# Shaping a minibinder for the putative monooxygenase YcnE

The site on YcnE, a putative monooxygenase from Alphaproteobacteria, posed a mixed chemical problem. Its largely helical surface set hydrophobic side chains beside acidic ones, and burying the former tends to pay, whereas stripping water from the latter is costly without a polar partner. All structures and binding changes here came from a computational model assessing predicted interfaces, and none was measured.

Target: MIVITGQAAIAADKLEAFRPVAERQVTLSRKEEGCLNYGYYEDAMAPGTFLFYEEWKDQAAVDFHFAQAYCLEFMAAAGDLSSTPPKVNIHQVENTQVIG

Starting binder, 79 residues: QWTLPDGVRIRRVEADRDDDGRPVIRVELVLDGRPFELIIEVPEPLLAFAPIIARPVVYKNPPEIRRSSRDRVVVPLRR

In silico complex, binder last:
Amino acid sequence: MIVITGQAAIAADKLEAFRPVAERQVTLSRKEEGCLNYGYYEDAMAPGTFLFYEEWKDQAAVDFHFAQAYCLEFMAAAGDLSSTPPKVNIHQVENTQVIG
Amino acid sequence: QWTLPDGVRIRRVEADRDDDGRPVIRVELVLDGRPFELIIEVPEPLLAFAPIIARPVVYKNPPEIRRSSRDRVVVPLRR
């Protein structure tokens, strides 16, 4: 399993443009067979700062996802709308202990 | 470790510009011991994601990469 975290800082005057782009990305990503989880979350202590949290079956699922045209459009829009370069990390998950 | 088609290895990914100053991502590849270059034409905002873009482009285009007789292949992602 692979976890992807993305962080983007969006200025207040860009939020109206950003939200529909983010919503489309989440909606389409959730439909991919290899997507186990996908959401985006605003930091309540830092308005305009968003975390994208993603869970993917394997590397093939990740490679397929980033090859999608809608995903490339999202990355371009996020890069354009962000006040600082977005931060993206890809985590290889060795083990998962389920407690809840 | 990113999984790629057999015999394809990515050696280097670099955000750069073409001769007309337009944004590209240059990917140095090794295919079955043979070096060549993949040039990805991208919109300006995608340059920040160069390492993330390179791998799925290689994944999506393995037949074209494997059959190329040239030292480089150009893939347009620019619209």
């Amino acid at each position: 399993m692979i976890v992807i975290t993305g962080q983007a800082a969006i200025a207040a005057d860009k939020l109206e443009a950003f939200r529909p782009v983010a919503e489309r990305q989440v909606t389409l990503s959730r439909k991919e067979e290899g997507c186990l989880n996908y959401g985006y979350y605003e930091d309540a202590m830092a308005p305009g700062t968003f975390l994208f949290y993603e869970e993917w079956k394997d590397q093939a699922a990740v490679d397929f996802h980033f090859a999608q045209a809608y995903c490339l459009e999202f990355m371009a829009a996020a890069g354009d709308l962000s006040s600082t370069p977005p931060k993206v990390n890809i985590h290889q998950v060795e083990n998962t202990q389920v407690i809840g | 470790q990113w999984t790629l088609p057999d015999g394809v290895r990515i050696r280097r990914v670099e955000a750069d510009r073409d001769d007309d100053g337009r944004p590209v991502i240059r990917v140095e590849l090794v295919l079955d011991g043979r070096p060549f270059e993949l040039i990805i034409e991208v919109p300006e905002p995608l340059l920040a994601f160069a390492p993330i873009i390179a791998r799925p482009v290689v994944y999506k285009n393995p037949p074209e990469i494997r059959r190329s007789s040239r030292d480089r292949v150009v893939v347009p992602l620019r619209r």

Each candidate was built on the best design so far, called the baseline, and compared with it. Changes always refer to the binder.

## Candidate 1: p.Phe49Val, p.Ile52Ser, p.Tyr59Val

On the binder's helix, Phe49 lay against target Met75, Pro86 and Val88, Ile52 against target Phe66 and Val88, and Tyr59 against target Asp63. With these changes included, the binder was predicted to underperform the baseline. No reliable pose emerged, perhaps because smaller side chains covered the hydrophobic patch poorly.

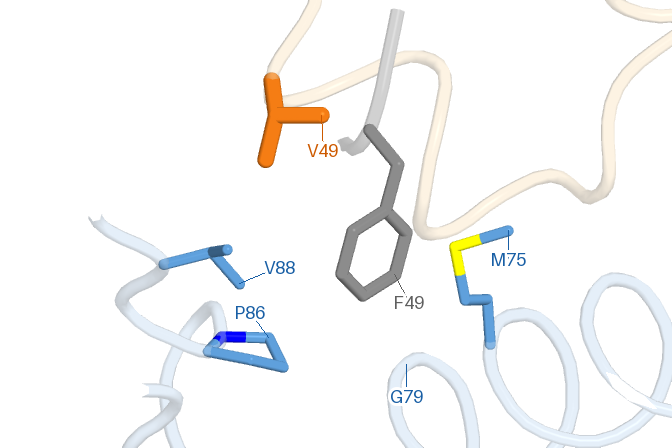
The p.Phe49Val change is overlaid on the baseline pose, old side chain gray and new orange, with target Met75, Pro86 and Val88 in blue. The close-ups each come from a single predicted structure, whose polar contacts are dashed; only those that persist from model to model count as bonds in the text.

## Candidate 2: p.Thr3Lys, p.Pro45Ile, p.Tyr59Val

Loop residue Thr3 grazed target Asp63, where Tyr59 also rested, and helical Pro45 met target Ala76, Gly79 and Asp80. Relative to the baseline, the changes seemed to disfavor predicted complex formation. The pose was uncertain, though isoleucine may have been too bulky at position 45.

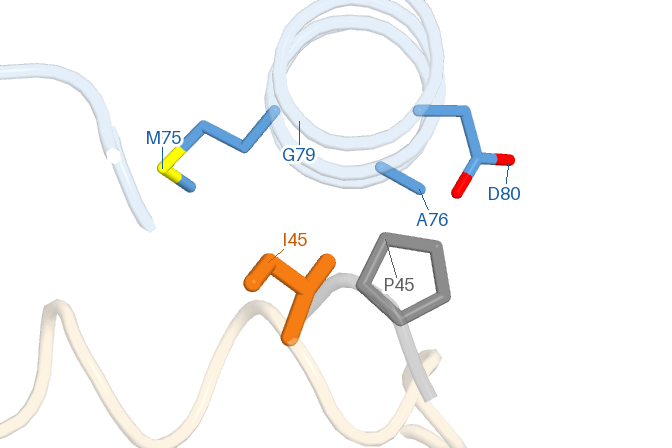
The p.Pro45Ile change is shown with target Ala76, Gly79 and Asp80.

## Candidate 3: p.Pro45Arg, p.Ile52Leu, p.Pro56Phe

Along the helix, Pro45 faced target Ala76, Ile52 target Phe66 and Val88, and Pro56 target Asp63, Phe66 and Ala67. The computed binding call was a loss. New contacts could not be assigned, but crowding at positions 45 and 56 was plausible.

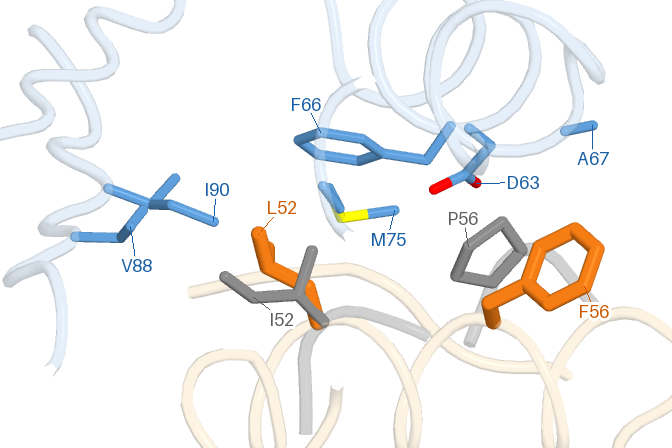
The p.Ile52Leu and p.Pro56Phe changes appear with target Asp63, Phe66 and Val88.

## Candidate 4: p.Ile52Val, p.Pro56Tyr, p.Tyr59Gln

Ile52 and Pro56 shared target Phe66, while Tyr59 leaned on target Asp63. The changes appeared detrimental to modelled binding. The binder found no clear placement, and a ring at position 56 may again have needed too much room.

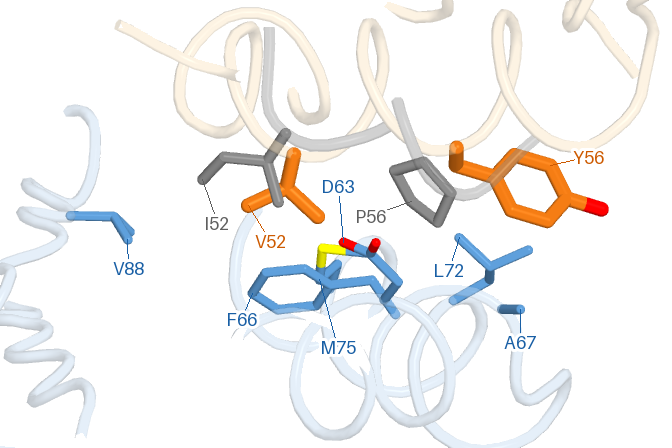
The p.Ile52Val and p.Pro56Tyr changes appear with target Phe66, Ala67 and Val88.

## Candidate 5: p.Trp2Met, p.Pro5Leu, p.Lys60Arg

In the binder's opening loop, Trp2 brushed target Asp63 and Pro5 had no lasting contact, while helical Lys60 just reached target Ala67. Carrying these changes, the binder formed a stronger predicted interaction and became the baseline.

Met2 and Leu5 had no steady partners, and Arg60 still only skimmed target Ala67. Unchanged binder Arg78, however, now settled against target Ala69 and Leu72. The benefit may therefore have been indirect, and no single change could be credited.

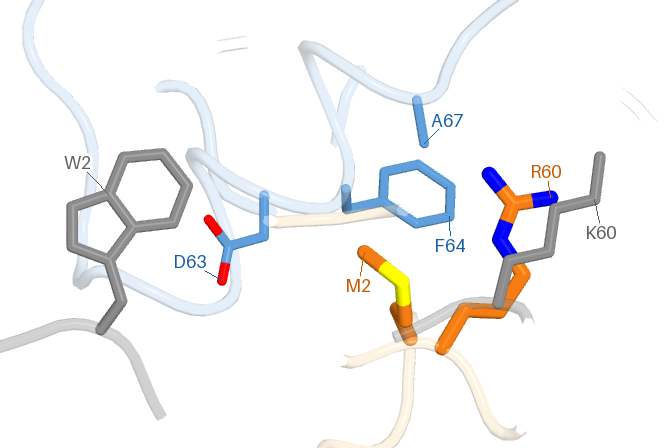
The p.Trp2Met and p.Lys60Arg changes appear near target Asp63, Phe64 and Ala67, with the old binder overlaid on the new pose.

## Candidate 6: p.Arg9Ser, p.Pro45Gly, p.Leu46His

Strand residue Arg9 had no regular target partner. In the helix, Pro45 touched target Ala76 and Asp80, and Leu46 target Met75 and Ala76. The predicted effect on binding was strongly unfavorable. Without a trustworthy pose, the contacts could not explain the loss or assign it to one change.

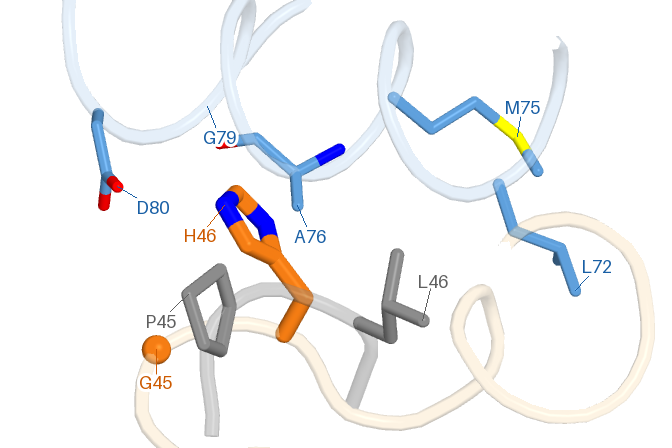
The p.Leu46His and p.Pro45Gly changes are overlaid on the baseline pose near target Met75, Ala76 and Asp80.

## Candidate 7: p.Pro45Asn, p.Leu46Phe, p.Leu77Met

Pro45 and Leu46 both met target Ala76, and loop residue Leu77 rested on target Leu72. With this set included, the binder was expected to fall far below the baseline. Its placement was unresolved, possibly because asparagine and phenylalanine fitted poorly against the target helix.

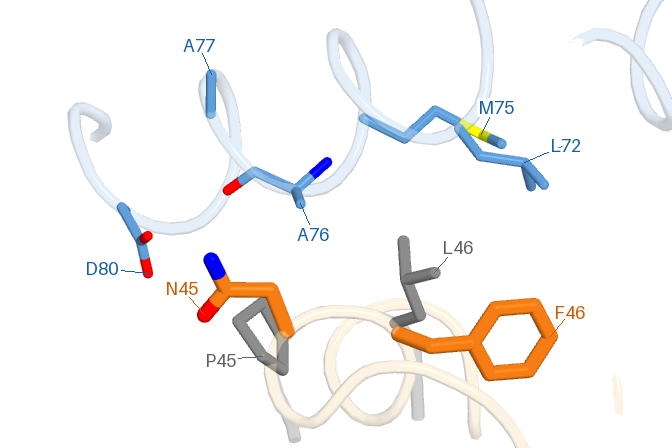
The p.Pro45Asn and p.Leu46Phe changes are overlaid on the baseline pose near target Met75, Ala76 and Asp80.

## Candidate 8: p.Ile52Pro, p.Arg55His, p.Arg78Gln

Ile52 covered target Phe66 and Val88, while helical Arg55 and loop residue Arg78 formed salt bridges with target Asp63 and Glu73, respectively. The changes seemed to strongly disfavor modelled complex formation. No dependable pose remained. Proline, which lacks a backbone hydrogen-bond donor, may have distorted the helix, and the charge pairs were probably lost.

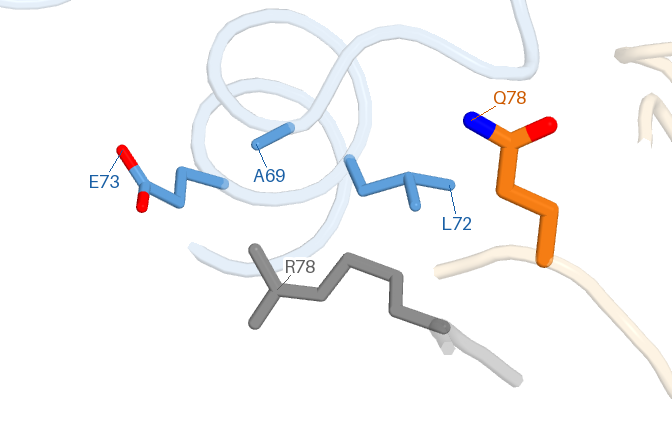
The p.Arg78Gln change is overlaid on the baseline pose near target Ala69, Leu72 and Glu73.

## Candidate 9: p.Arg22Asp, p.Leu46Val, p.Pro56Ile

Strand residue Arg22 lay outside the interface, whereas Leu46 met target Met75 and Ala76, and Pro56 target Asp63, Phe66 and Ala67. The computed binding call was a loss. The geometry stayed uncertain, but valine and isoleucine branch close to the backbone, which may have suited this helix poorly.

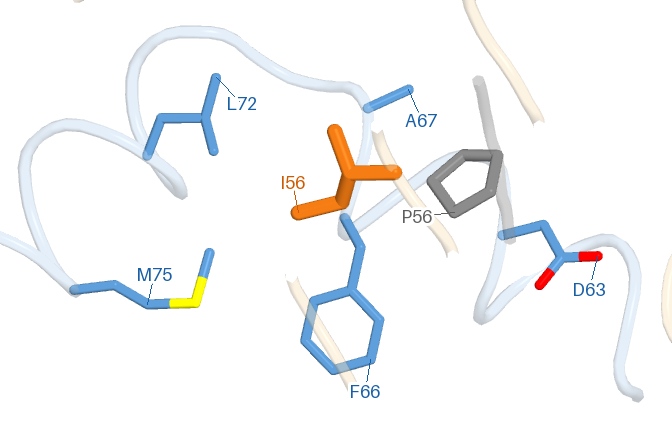
The p.Pro56Ile change is shown with target Asp63, Phe66 and Ala67.

## Candidate 10: p.Gln1Leu, p.Met2Trp, p.Phe49Leu

Terminal Gln1 grazed target Ala60, Met2 had no steady partner, and Phe49 spanned target Met75, Pro86 and Val88. The changes appeared highly detrimental to predicted binding. No convincing pose formed. Leucine may have lacked the ring's reach, although the return to Trp2 could also have mattered.

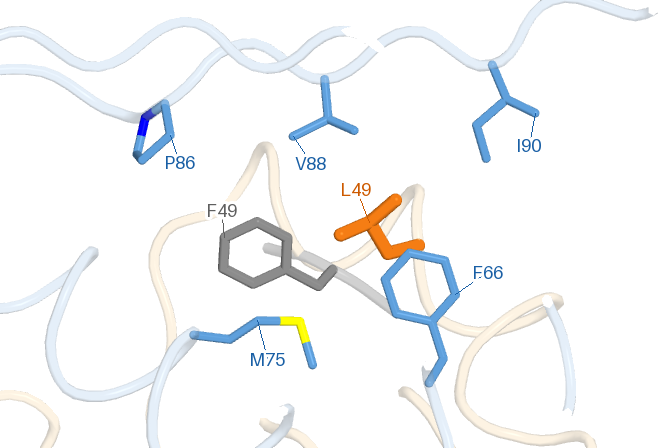
The p.Phe49Leu change is shown with target Met75, Pro86 and Val88.

## Candidate 11: p.Leu46Met, p.Phe49Tyr, p.Ile53Val

Leu46 and Phe49 pressed on target Met75, and helical Ile53 lightly touched target Leu72 and Met75. Carrying these changes, the binder formed a far weaker predicted interaction than the baseline. Its contacts were unresolved, though burying a tyrosine hydroxyl among nonpolar groups could have been costly.

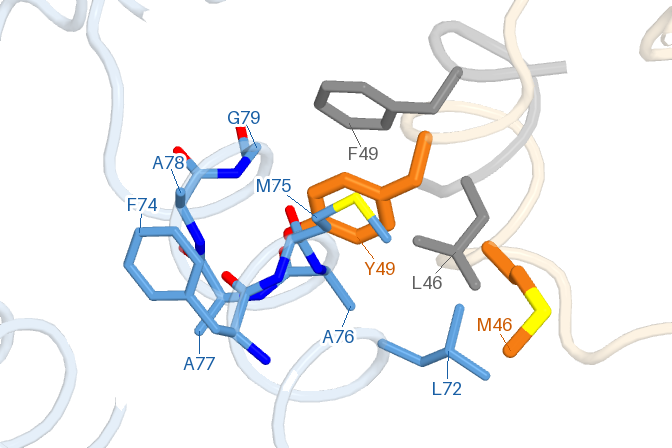
The p.Phe49Tyr and p.Leu46Met changes are overlaid on the baseline pose near target Leu72, Met75 and Ala76.

## Candidate 12: p.Thr3Pro, p.Phe36Leu, p.Pro45Gly

Thr3 and strand residue Phe36 made no sustained target contact, while Pro45 sat against target Ala76 and Asp80. The predicted effect on binding was favorable, and all these changes entered the baseline.

Pro3 and Leu36 stayed outside the interface, but the Gly45 backbone formed a hydrogen bond to target Asp80. Replacing proline frees a backbone NH and permits a closer approach, a plausible though unisolated source of the gain. Glycine here had also been part of candidate 6, so the accompanying changes evidently mattered.

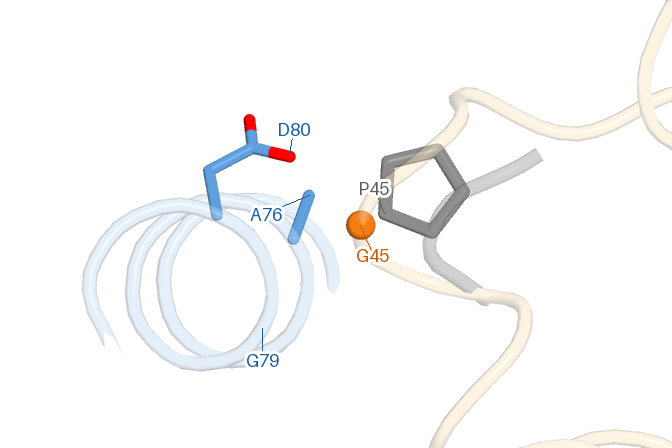
The p.Pro45Gly change is shown with target Ala76, Gly79 and Asp80.

## Candidate 13: p.Gln1Ile, p.Tyr59Phe, p.Arg79Lys

Gln1 now rested on target Ala60, Tyr59 only brushed target Asp63, and terminal Arg79 had no stable partner. With these changes, the binder was predicted to track the baseline closely, and they were not kept. Ile1 lost its contact and Phe59 still brushed target Asp63, suggesting that neither the Gln1 contact nor the tyrosine hydroxyl contributed much here.

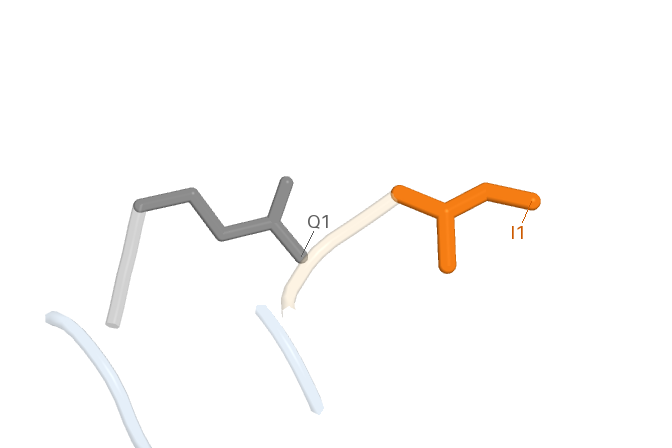
The p.Gln1Ile change is shown with the old binder overlaid on the new pose and no target residue nearby.

## Candidate 14: p.Pro43Asp, p.Leu46His, p.Pro56Ala

Loop residue Pro43 skimmed target Ala76, Leu46 lay on target Met75 and Ala76, and Pro56 on target Phe66 and Ala67. The changes seemed to strongly favor predicted complex formation, and this candidate became the baseline.

Asp43 remained marginal. His46 preserved leucine's packing and added a hydrogen bond to the backbone of target Leu72, while Ala56 retained target Phe66. Binder Ile52 gained target Met75, and binder Tyr59 gained target Phe64 and Ala67, although binder Arg55 and Leu77 stopped packing against target Asp63 and Leu72, respectively.

Small, helix-friendly alanine may have let the helix seat better, whereas larger replacements had appeared only in losing candidates. Histidine had accompanied the loss in candidate 6, so credit belonged to the combination.

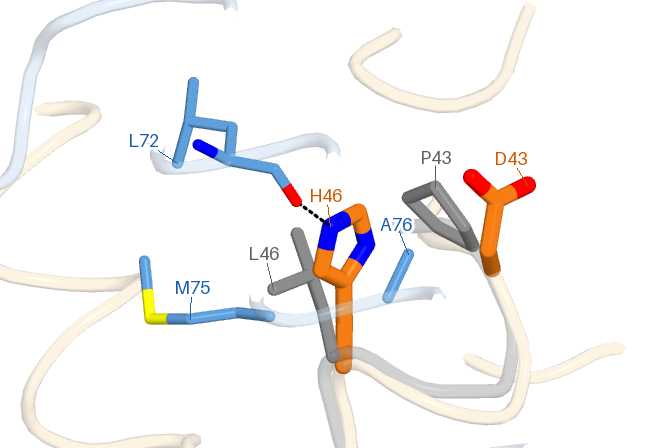
The p.Leu46His and p.Pro43Asp changes appear with target Leu72, Met75 and Ala76.

## Candidate 15: p.Asp6Pro, p.Tyr59Val, p.Ser69Gly

Tyr59 lay across target Asp63, Phe64 and Ala67, while loop residues Asp6 and Ser69 had no steady partners. The computed binding call was a loss. Val59 reached only target Asp63, and binder Arg60 lost its packing on target Ala67 and Leu72. Valine was probably too short to support this end of the interface.

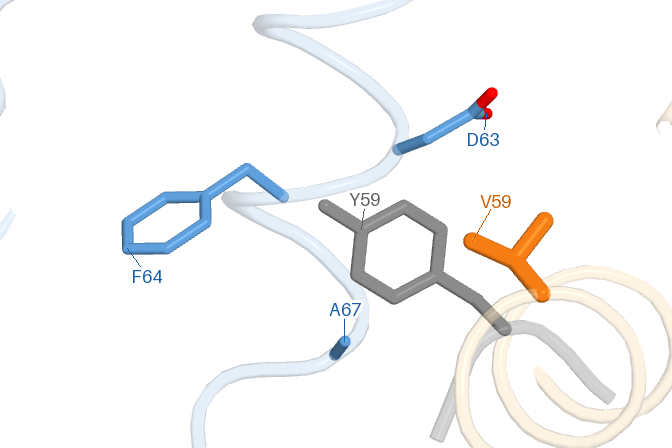
The p.Tyr59Val change is shown with target Asp63, Phe64 and Ala67.

## Candidate 16: p.Leu36Lys, p.Pro62Leu, p.Pro76Asn

Strand residues Leu36 and Pro76 and loop residue Pro62 made no persistent target contact. The changes appeared inconsequential for predicted binding and were not retained. The replacements also stayed clear of the target, which likely explained the result.

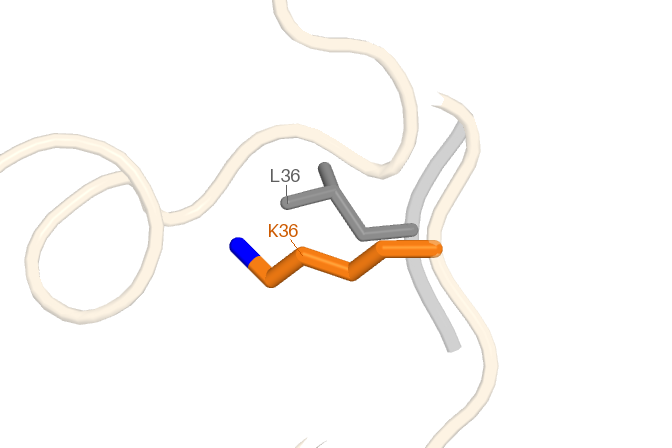
The p.Leu36Lys change is shown with no target residue close enough to draw.

## Candidate 17: p.Asp6Pro, p.Ala15Thr, p.Asp19Ala

Loop residues Asp6 and Asp19 and strand residue Ala15 lay outside the interface. Carrying these changes, the binder formed a predicted interaction that roughly matched the baseline, which stood. None of the replacements engaged the target. The apparent tolerance of Pro6 made Val59 a likelier cause of the loss in candidate 15.

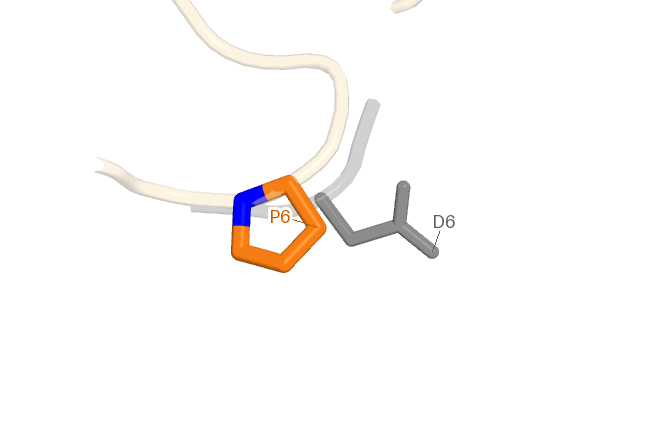
The p.Asp6Pro change is shown with no target residue nearby.

## Candidate 18: p.Val24Ile, p.Tyr59Val, p.Arg70Asp

Strand residue Val24 and loop residue Arg70 lacked steady target contacts, whereas Tyr59 covered target Asp63, Phe64 and Ala67. The predicted effect on binding was strongly unfavorable. No pose could be trusted. Every candidate with Val59 had lost ground, but the contacts did not explain why this loss was larger.

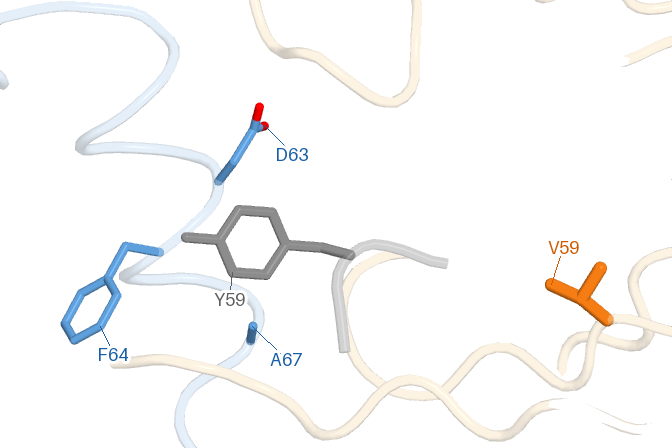
The p.Tyr59Val change is overlaid on the baseline pose near target Asp63, Phe64 and Ala67.

## The final design

Candidate 14 was the overall best, with a confidently modelled interface and far better predicted binding than the start. It carried p.Trp2Met, p.Thr3Pro, p.Pro5Leu, p.Phe36Leu, p.Pro43Asp, p.Pro45Gly, p.Leu46His, p.Pro56Ala and p.Lys60Arg.

Final binder: QMPLLDGVRIRRVEADRDDDGRPVIRVELVLDGRPLELIIEVDEGHLAFAPIIARAVVYRNPPEIRRSSRDRVVVPLRR

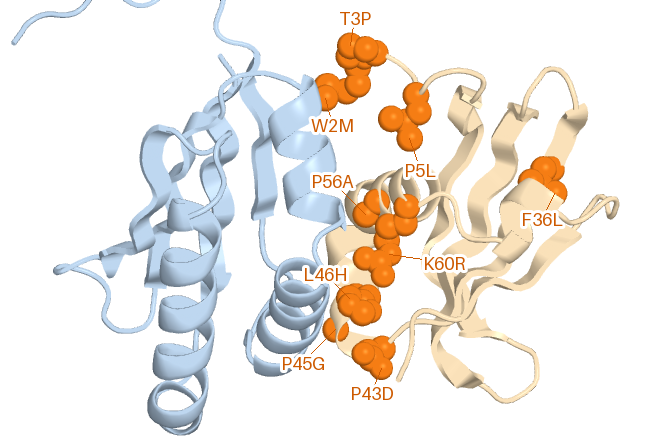
The final complex shows the target in pale blue and the binder in pale orange, with side chains differing from the start as orange spheres.

## What this target wanted

The predictions favored a single binder helix with a hydrophobic center. Its Phe49 covered target Met75, Pro86 and Val88, Ile52 met target Phe66, Met75 and Val88, Ile53 added packing on target Met75, and small Ala56 fitted against target Phe66.

They also favored polar partners around that center. Binder Gly45 offered its backbone to target Asp80, and Arg55 formed a salt bridge with target Asp63. Binder His46 and Arg60 combined packing with hydrogen bonds to the target backbone at Leu72 and Ala67, respectively. An aromatic ring seemed best at binder position 59, over target Asp63, Phe64 and Ala67.

The predictions disfavored candidates that replaced binder Phe49 or Ile52, put bulky residues at 45 or 56, shortened 59 to valine or removed the salt-bridging arginines. Because changes always came in groups, each of these preferences remained an inference.